# Nanobody mutations at the interface with the RelE toxin

The target was RelE, the cytotoxic translational repressor of a toxin-antitoxin stability system from Alphaproteobacteria.

Target sequence: MSKPLHTVVETPDYVADAKRAGTTEAERQRSVDTYAKTPDYGDEIQGSGGFRKGRVAGRGKGRSGGYRVVSIYLDETTPVFLVAVLSKGDRENFTDAEVAEFKKVATAIKSARRRSKQR

Starting nanobody, numbered sequentially along the chain: DVQLVESGGGLVQAGGSLRVSCAASGRTPSIRAMGWFRQAPGKEREFVAAINWSDGDTYYADSVKGRFTISRDSAKNTVYLQMNSLKPEDTAVYYCAAARFNFYGLVKQAEGYMYWGQGTQVTVSS

Backbone model:
Amino acid sequence: MSKPLHTVVETPDYVADAKRAGTTEAERQRSVDTYAKTPDYGDEIQGSGGFRKGRVAGRGKGRSGGYRVVSIYLDETTPVFLVAVLSKGDRENFTDAEVAEFKKVATAIKSARRRSKQR
Amino acid sequence: DVQLVESGGGLVQAGGSLRVSCAASGRTPSIRAMGWFRQAPGKEREFVAAINWSDGDTYYADSVKGRFTISRDSAKNTVYLQMNSLKPEDTAVYYCAAARFNFYGLVKQAEGYMYWGQGTQVTVSS
Repeated sequence: MSKPLHTVVETPDYVADAKRAGTTEAERQRSVDTYAKTPDYGDEIQGSGGFRKGRVAGRGKGRSGGYRVVSIYLDETTPVFLVAVLSKGDRENFTDAEVAEFKKVATAIKSARRRSKQR
Repeated sequence: DVQLVESGGGLVQAGGSLRVSCAASGRTPSIRAMGWFRQAPGKEREFVAAINWSDGDTYYADSVKGRFTISRDSAKNTVYLQMNSLKPEDTAVYYCAAARFNFYGLVKQAEGYMYWGQGTQVTVSS
């Protein structure tokens, strides 16, 4: 049996970033498919509480032609969120302060999920 | 980092109007949403209104719908809250907040906001 696909949510900010980066609809669908099959795709941002960064290659562009996605994956019952696309000139690593803010967001999502499930 | 400064609070009679504003400075390109929360003495901080920076969508607490209007000036990184038909129950410290991420329903939750102003007092007398 094939493994069930994971739910992927493209946030409005991610969609805006991806369009600004010049992605096609087909490339964005490929990104969704990648995370649906592999919700922990990419490298964990250590200390962020579940944020990851990864490069998704576009069709026919090879790896150098893809774009850098920031995602968050918390567990198998929570959708993976695509939250940003990094610009070509952006830093490769986040500062400790930025990572601490990411962890606050991850905690907030976990808390919101707990309240929703208890209703 | 992002710094938020509220202004425009004060004393107003019931039925009156007041406009508060919040200017953001610093690393403002990271802002994805801005909102207003309020806290009255002895109560928990509650959501009032928010605006999504990317598409301009607005959100309101049921208690303020039809009376309050949130708007933005994206060129100045400023959000406004126009408060009409004010009631004594609206008396509170109003806090401006900014979010770095706008997803998963966090726009109405204080936990979704990473940057906060010092607050501005709004007092509605009867």

All structures and effects on binding were computed, not measured.

## The CDR3 loop

The design with Q109K in CDR3 was predicted to bind less avidly than the starting nanobody. Binder Q109 had hydrogen-bonded to target R115, whereas the mutant could not be placed reliably on the target. Lysine may have been repelled by the arginine.

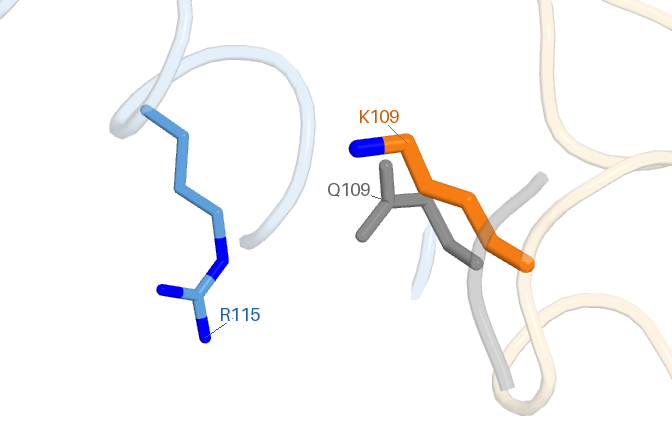
Q109K near target R115, with the old side chain in gray, the new one in orange and target residues in blue. Dashes in these pictures mark polar contacts in a single prediction; a bond that most other predictions lack is treated as absent in the text.

With R100P in place, the nanobody plausibly bound worse, according to the prediction. Binder R100 had formed a salt bridge with target E98 and rested against target F102. No dependable binding geometry emerged with proline, which restricts the backbone and may have distorted CDR3.

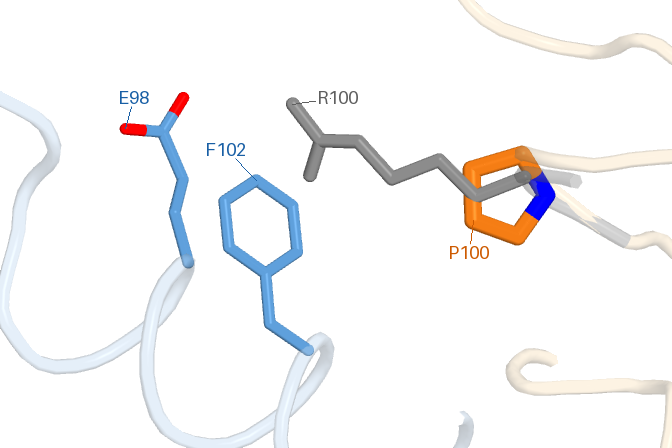
R100P laid onto the earlier design's pose, with target E98 and F102.

F103M made for a worse predicted binder. Binder F103 had occupied a largely hydrophobic patch formed by target T11, F81, V83, V105 and I109. The mutant's position on the target was uncertain, suggesting that flexible methionine could not replace a rigid, flat ring there.

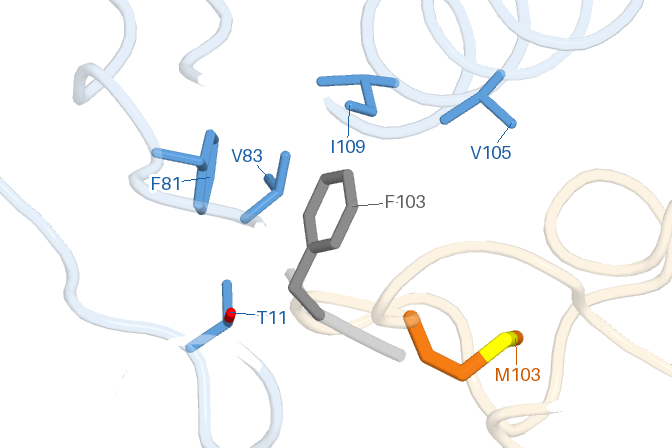
F103M laid onto the earlier design's pose, with target T11, F81, V83, V105 and I109.

In the N102A design, modelled recognition of the target was poorer than in the running best. Binder N102 had only grazed target T11, P12 and D13, yet alanine left the complex without a well-defined arrangement. Such light contacts did not explain the result, although asparagine may have supported the loop's shape.

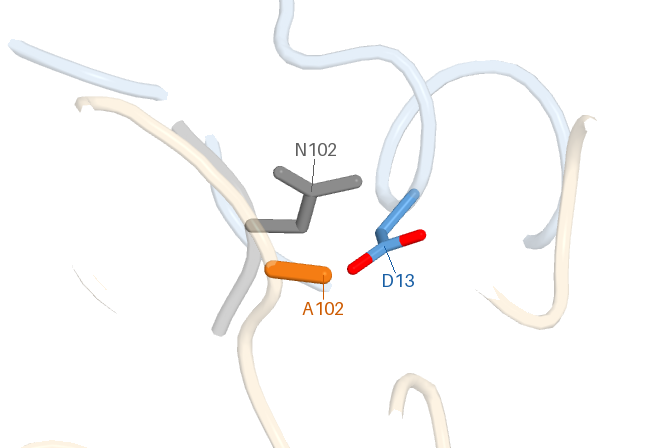
N102A beside target D13.

Given G105F, predicted binding rose sharply, and this design became the running best. Binder G105 had made no lasting contact, whereas the new ring lay against target F81, I109 and A112. Burying this nonpolar surface probably outweighed the accompanying loss of binder Y104's contact with target F81 and binder Q109's hydrogen bond to target R115.

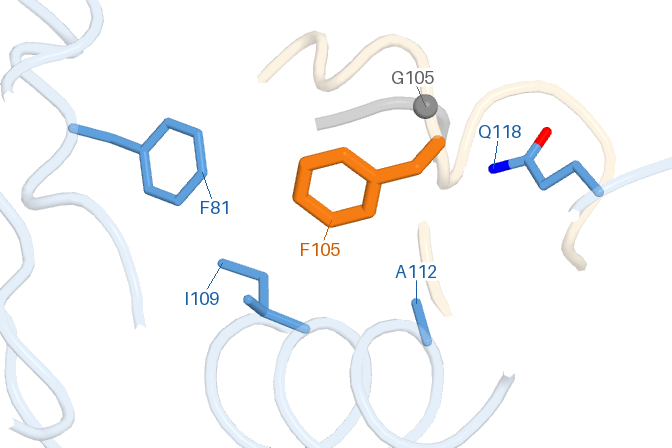
G105F with target F81, I109, A112 and Q118.

## The flanks of CDR3

M114H, added to the G105F design, was computed to be a loss. Histidine touched target E101 and V105, just as methionine had, so the contacts offered no clear explanation. Its stiff ring may have fitted less well against this target helix.

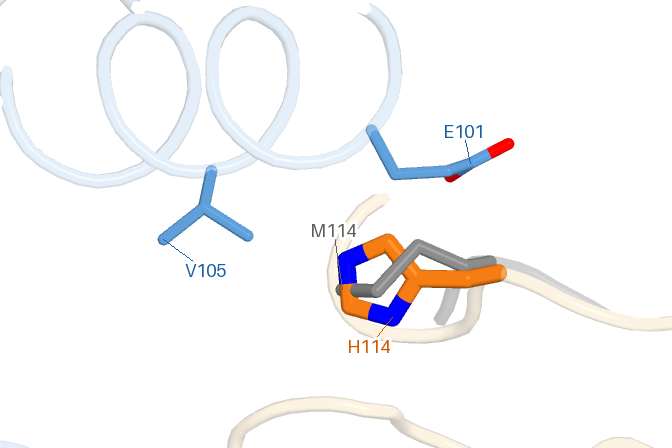
M114H with target E101 and V105.

The design with A110P was expected to bind about as avidly as the running best. Neither alanine nor proline engaged the target consistently, and the loop apparently tolerated the added constraint. The mutation was not retained.

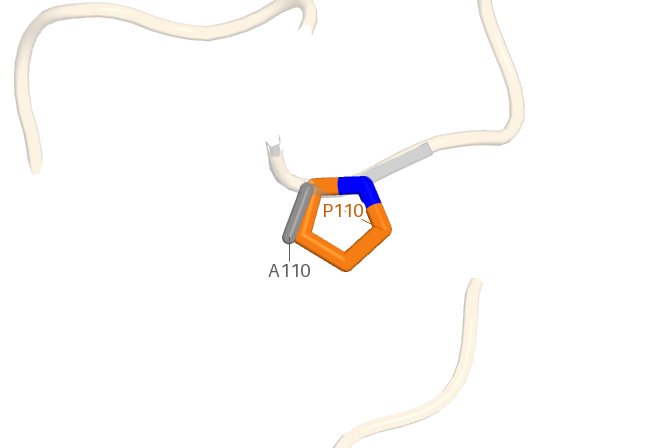
A110P, with no target residue close enough to be drawn.

With R100I, the nanobody was predicted to bind better, and the mutation was carried forward alongside G105F. Binder R100 had contacted target F102 and formed salt bridges with target E98 and E101. Isoleucine gave up those bridges but packed against target E101 and F102. Elsewhere, binder M114 gained contact with target K104, and binder R27 no longer sat near the similarly charged target R91. These neighboring adjustments may have mattered as much as the side chain itself.

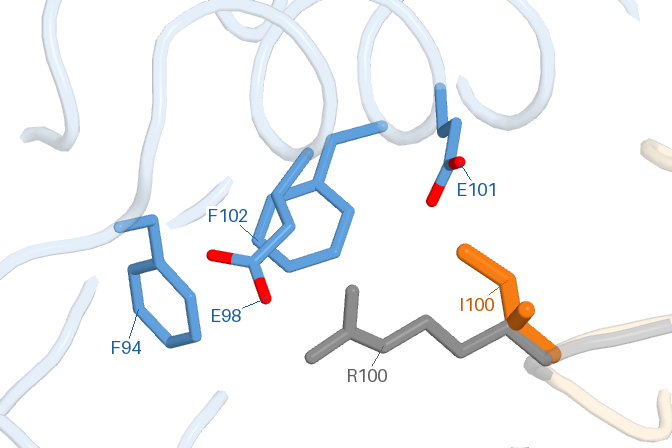
R100I with target F94, E98, E101 and F102.

## The aromatic residues of CDR3

F105Y made for a far worse predicted binder. Tyrosine kept the contacts with target F81 and I109 but lost the one with target A112. Binder F103 and L106 picked up contacts, while binder F101 parted from target V105 and two salt bridges disappeared, binder R27 with target E101 and binder E111 with target R115. The hydroxyl probably fitted poorly on this nonpolar surface and unsettled the loop.

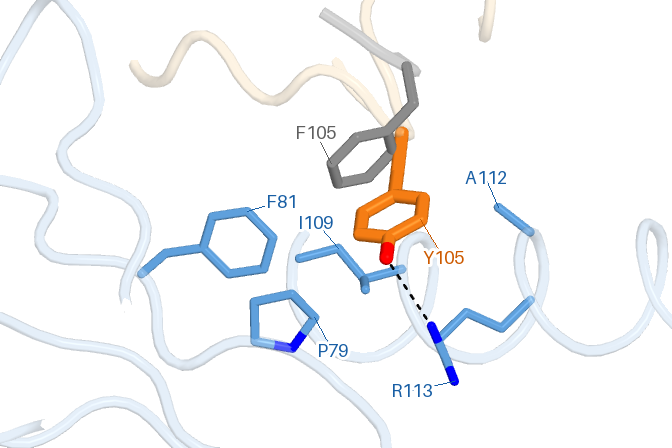
F105Y with target P79, F81, I109, A112 and R113.

In the F103Y design, computed recognition was far poorer than in the running best. The nanobody shifted, and tyrosine met target F51, I72 and V105, abandoning target T11, F81, V83 and I109. Binder R27 lost its salt bridge and approached target R91, while binder D1 neared target E98, both pairings of like charges. Binder I100 and F101 also lost contacts. Together with F103M, this suggested a site closely matched to phenylalanine, with little tolerance for a buried hydroxyl.

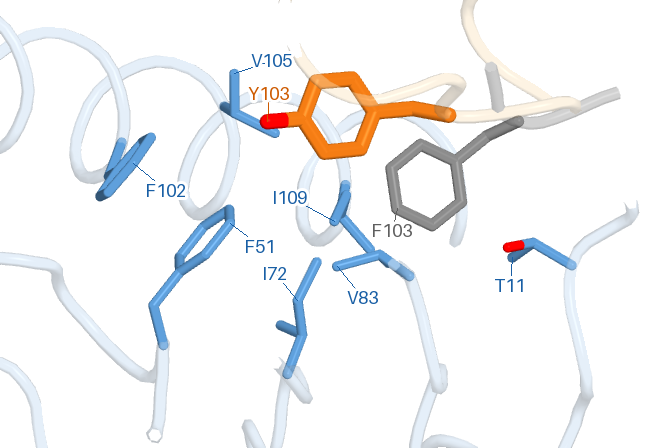
F103Y with target T11, F51, I72, V83, F102, V105 and I109.

## The base of CDR3 and the edge at CDR2

Predicted binding rose with M114N, which joined G105F and R100I in the running best. Binder M114 had leaned on target K104 and V105, whereas asparagine hydrogen-bonded to the backbone of target E101. A compact, neutral amide appeared to suit this position better than the larger methionine or histidine.

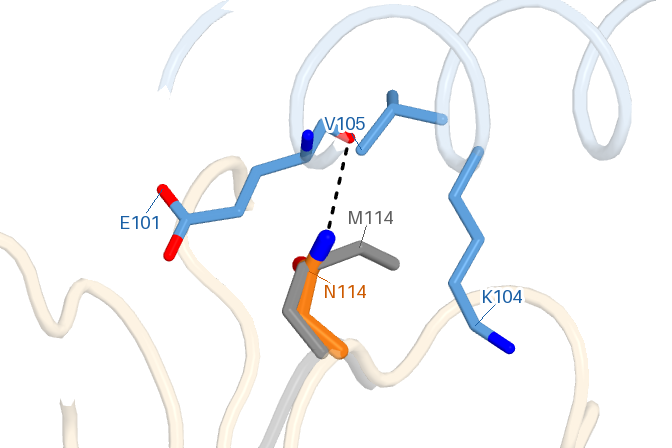
M114N with target E101, K104 and V105.

S54N, in CDR2, was computed to be roughly neutral and was not kept. Serine and asparagine each hydrogen-bonded to target D13, so either small polar side chain seemed adequate.

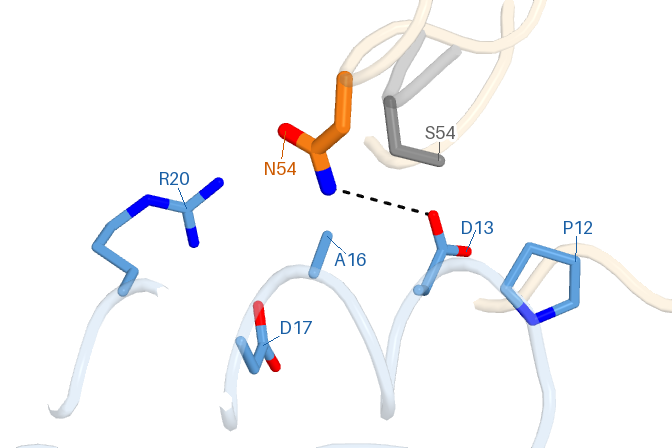
S54N with target P12, D13, A16, D17 and R20.

The design with I100L should, by prediction, have bound about as avidly as the running best, which was left unchanged. Leucine packed against target E101 and F102 as its isomer had. Target E101 lost its salt bridge with binder R27 and its hydrogen bond with binder Y115, but engaged binder N114 more fully, apparently an even exchange.

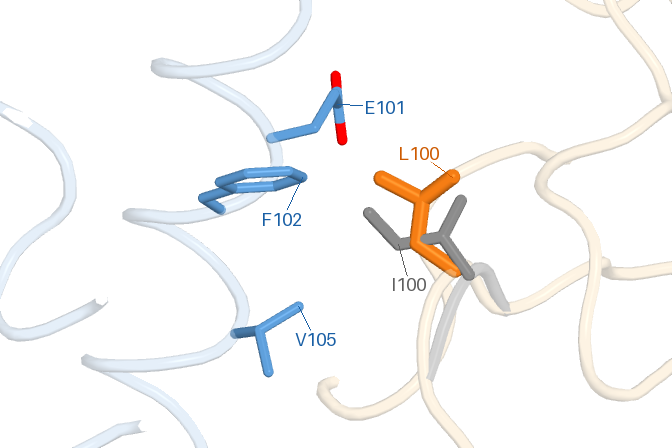
I100L with target E101, F102 and V105.

With N114D in place, the modelled nanobody bound far worse. The hydrogen bond to the backbone of target E101 vanished, and aspartate merely brushed target E101, K104 and V105. Binder Y115 also stopped packing against target E101. Aspartate resembles asparagine in size, but its side chain cannot donate that bond, and its charge was probably unwelcome beside the glutamate.

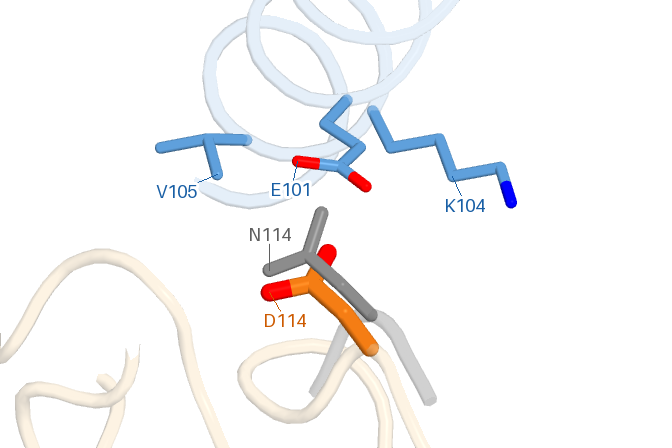
N114D with target E101, K104 and V105.

Y113A made for a much weaker predicted binder. Binder Y113 had only skimmed target K104, and alanine made no persistent contact. Target E101 lost its bonds to binder R27 and Y115, while binder Q109 and N114 gained hydrogen bonds. Similar changes around target E101 had been harmless with I100L, so the contacts did not account for the large drop. The tyrosine may instead have braced CDR3 from within the nanobody.

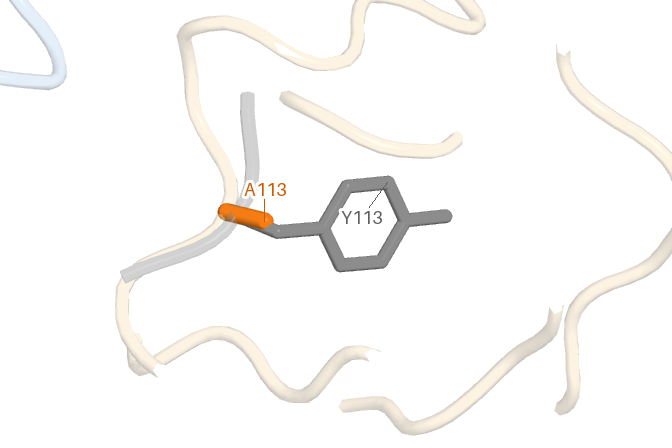
Y113A, with no target residue close enough to be drawn.

In the D55Y design, expected recognition was about equal to that of the running best. Binder D55, in CDR2, had scarcely reached target P12, whereas tyrosine packed against it and hydrogen-bonded to its backbone. Binder R27 also gained a salt bridge with target E98. These peripheral additions may have been too exposed to contribute much, and the mutation was not adopted.

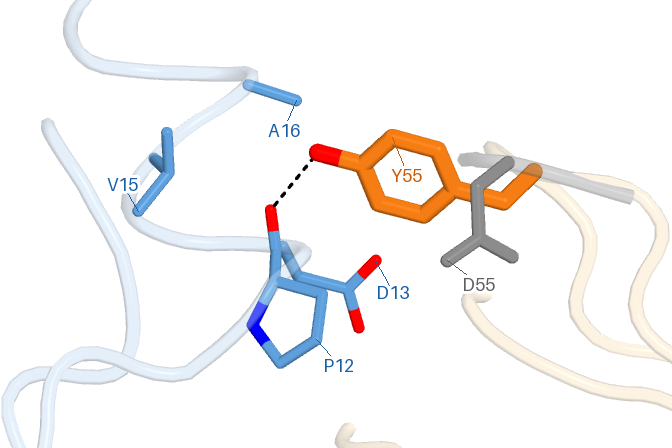
D55Y with target P12, D13, V15 and A16.

Given I100F, predicted binding dropped steeply. Phenylalanine touched target E101 but lost the contact with target F102 that arginine, isoleucine and leucine had all made. The partners of target E101 changed much as they had with I100L, and binder R27 paired with target E98 instead. The likelier cause was therefore a ring too broad and rigid to settle against target F102.

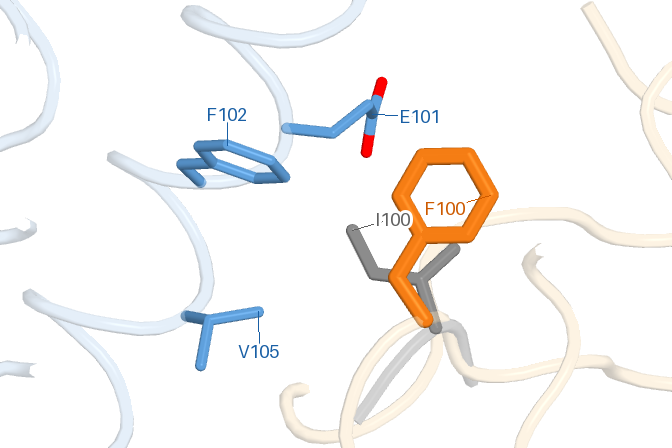
I100F with target E101, F102 and V105.

I100R, which restored the original residue, was computed to be about neutral and was not retained. Arginine packed against target E101 and F102 and formed a salt bridge with target E101, against which binder N114 now also packed. Isoleucine's earlier advantage had been seen with binder M114 and was not evident with N114, suggesting that the two positions influenced each other.

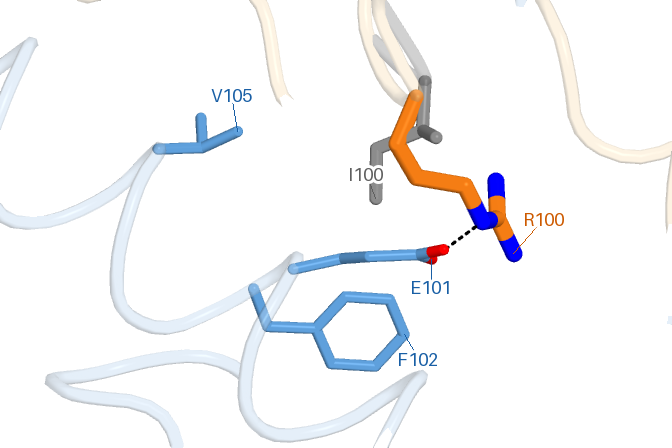
I100R with target E101, F102 and V105.

## The interface as a whole

The best design overall carried G105F, R100I and M114N. It was predicted to bind far better than the starting nanobody, with a confidently modelled interface.

Final sequence: DVQLVESGGGLVQAGGSLRVSCAASGRTPSIRAMGWFRQAPGKEREFVAAINWSDGDTYYADSVKGRFTISRDSAKNTVYLQMNSLKPEDTAVYYCAAAIFNFYFLVKQAEGYNYWGQGTQVTVSS

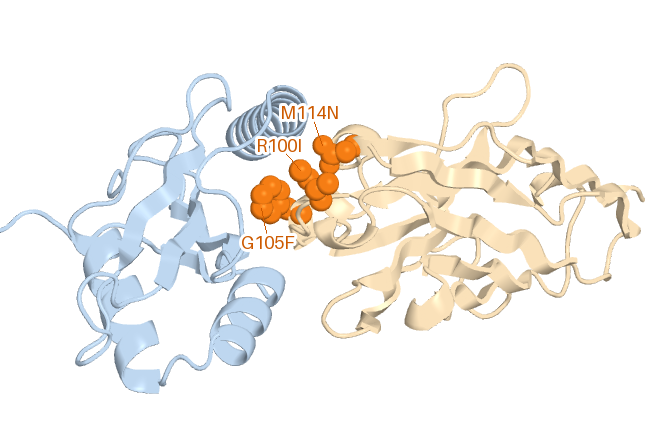
The final complex, with the target in pale blue, the binder in pale orange and the side chains that differ from the start as orange spheres.

The predictions favored a hydrophobic core built from three CDR3 phenylalanines. Binder F101, which was never mutated, covered target F51, V83, F102 and V105. Binder F103 covered target T11, F81, V83, V105 and I109, and binder F105 extended the core over target F81, I109 and A112.

Beside this core, the predictions favored a binder residue at 100 that could pack against target F102, whether isoleucine, leucine or, alongside N114, arginine. At binder 114 they favored a small neutral amide bonded to the backbone of target E101. Binder N102 and Y113 appeared worth preserving despite their light contacts. The modelled rim included salt bridges from binder R27, R32 and E111 to target E101, D17 and R115, respectively, while binder positions 54, 55 and 110 accepted the substitutions tried without predicted benefit.

In the binder, the predictions argued against tyrosine at 103 or 105, methionine at 103, proline or phenylalanine at 100, and histidine at 114. They also disfavored placing a charge beside its like, as with lysine at binder 109 near target R115 or aspartate at binder 114 near target E101.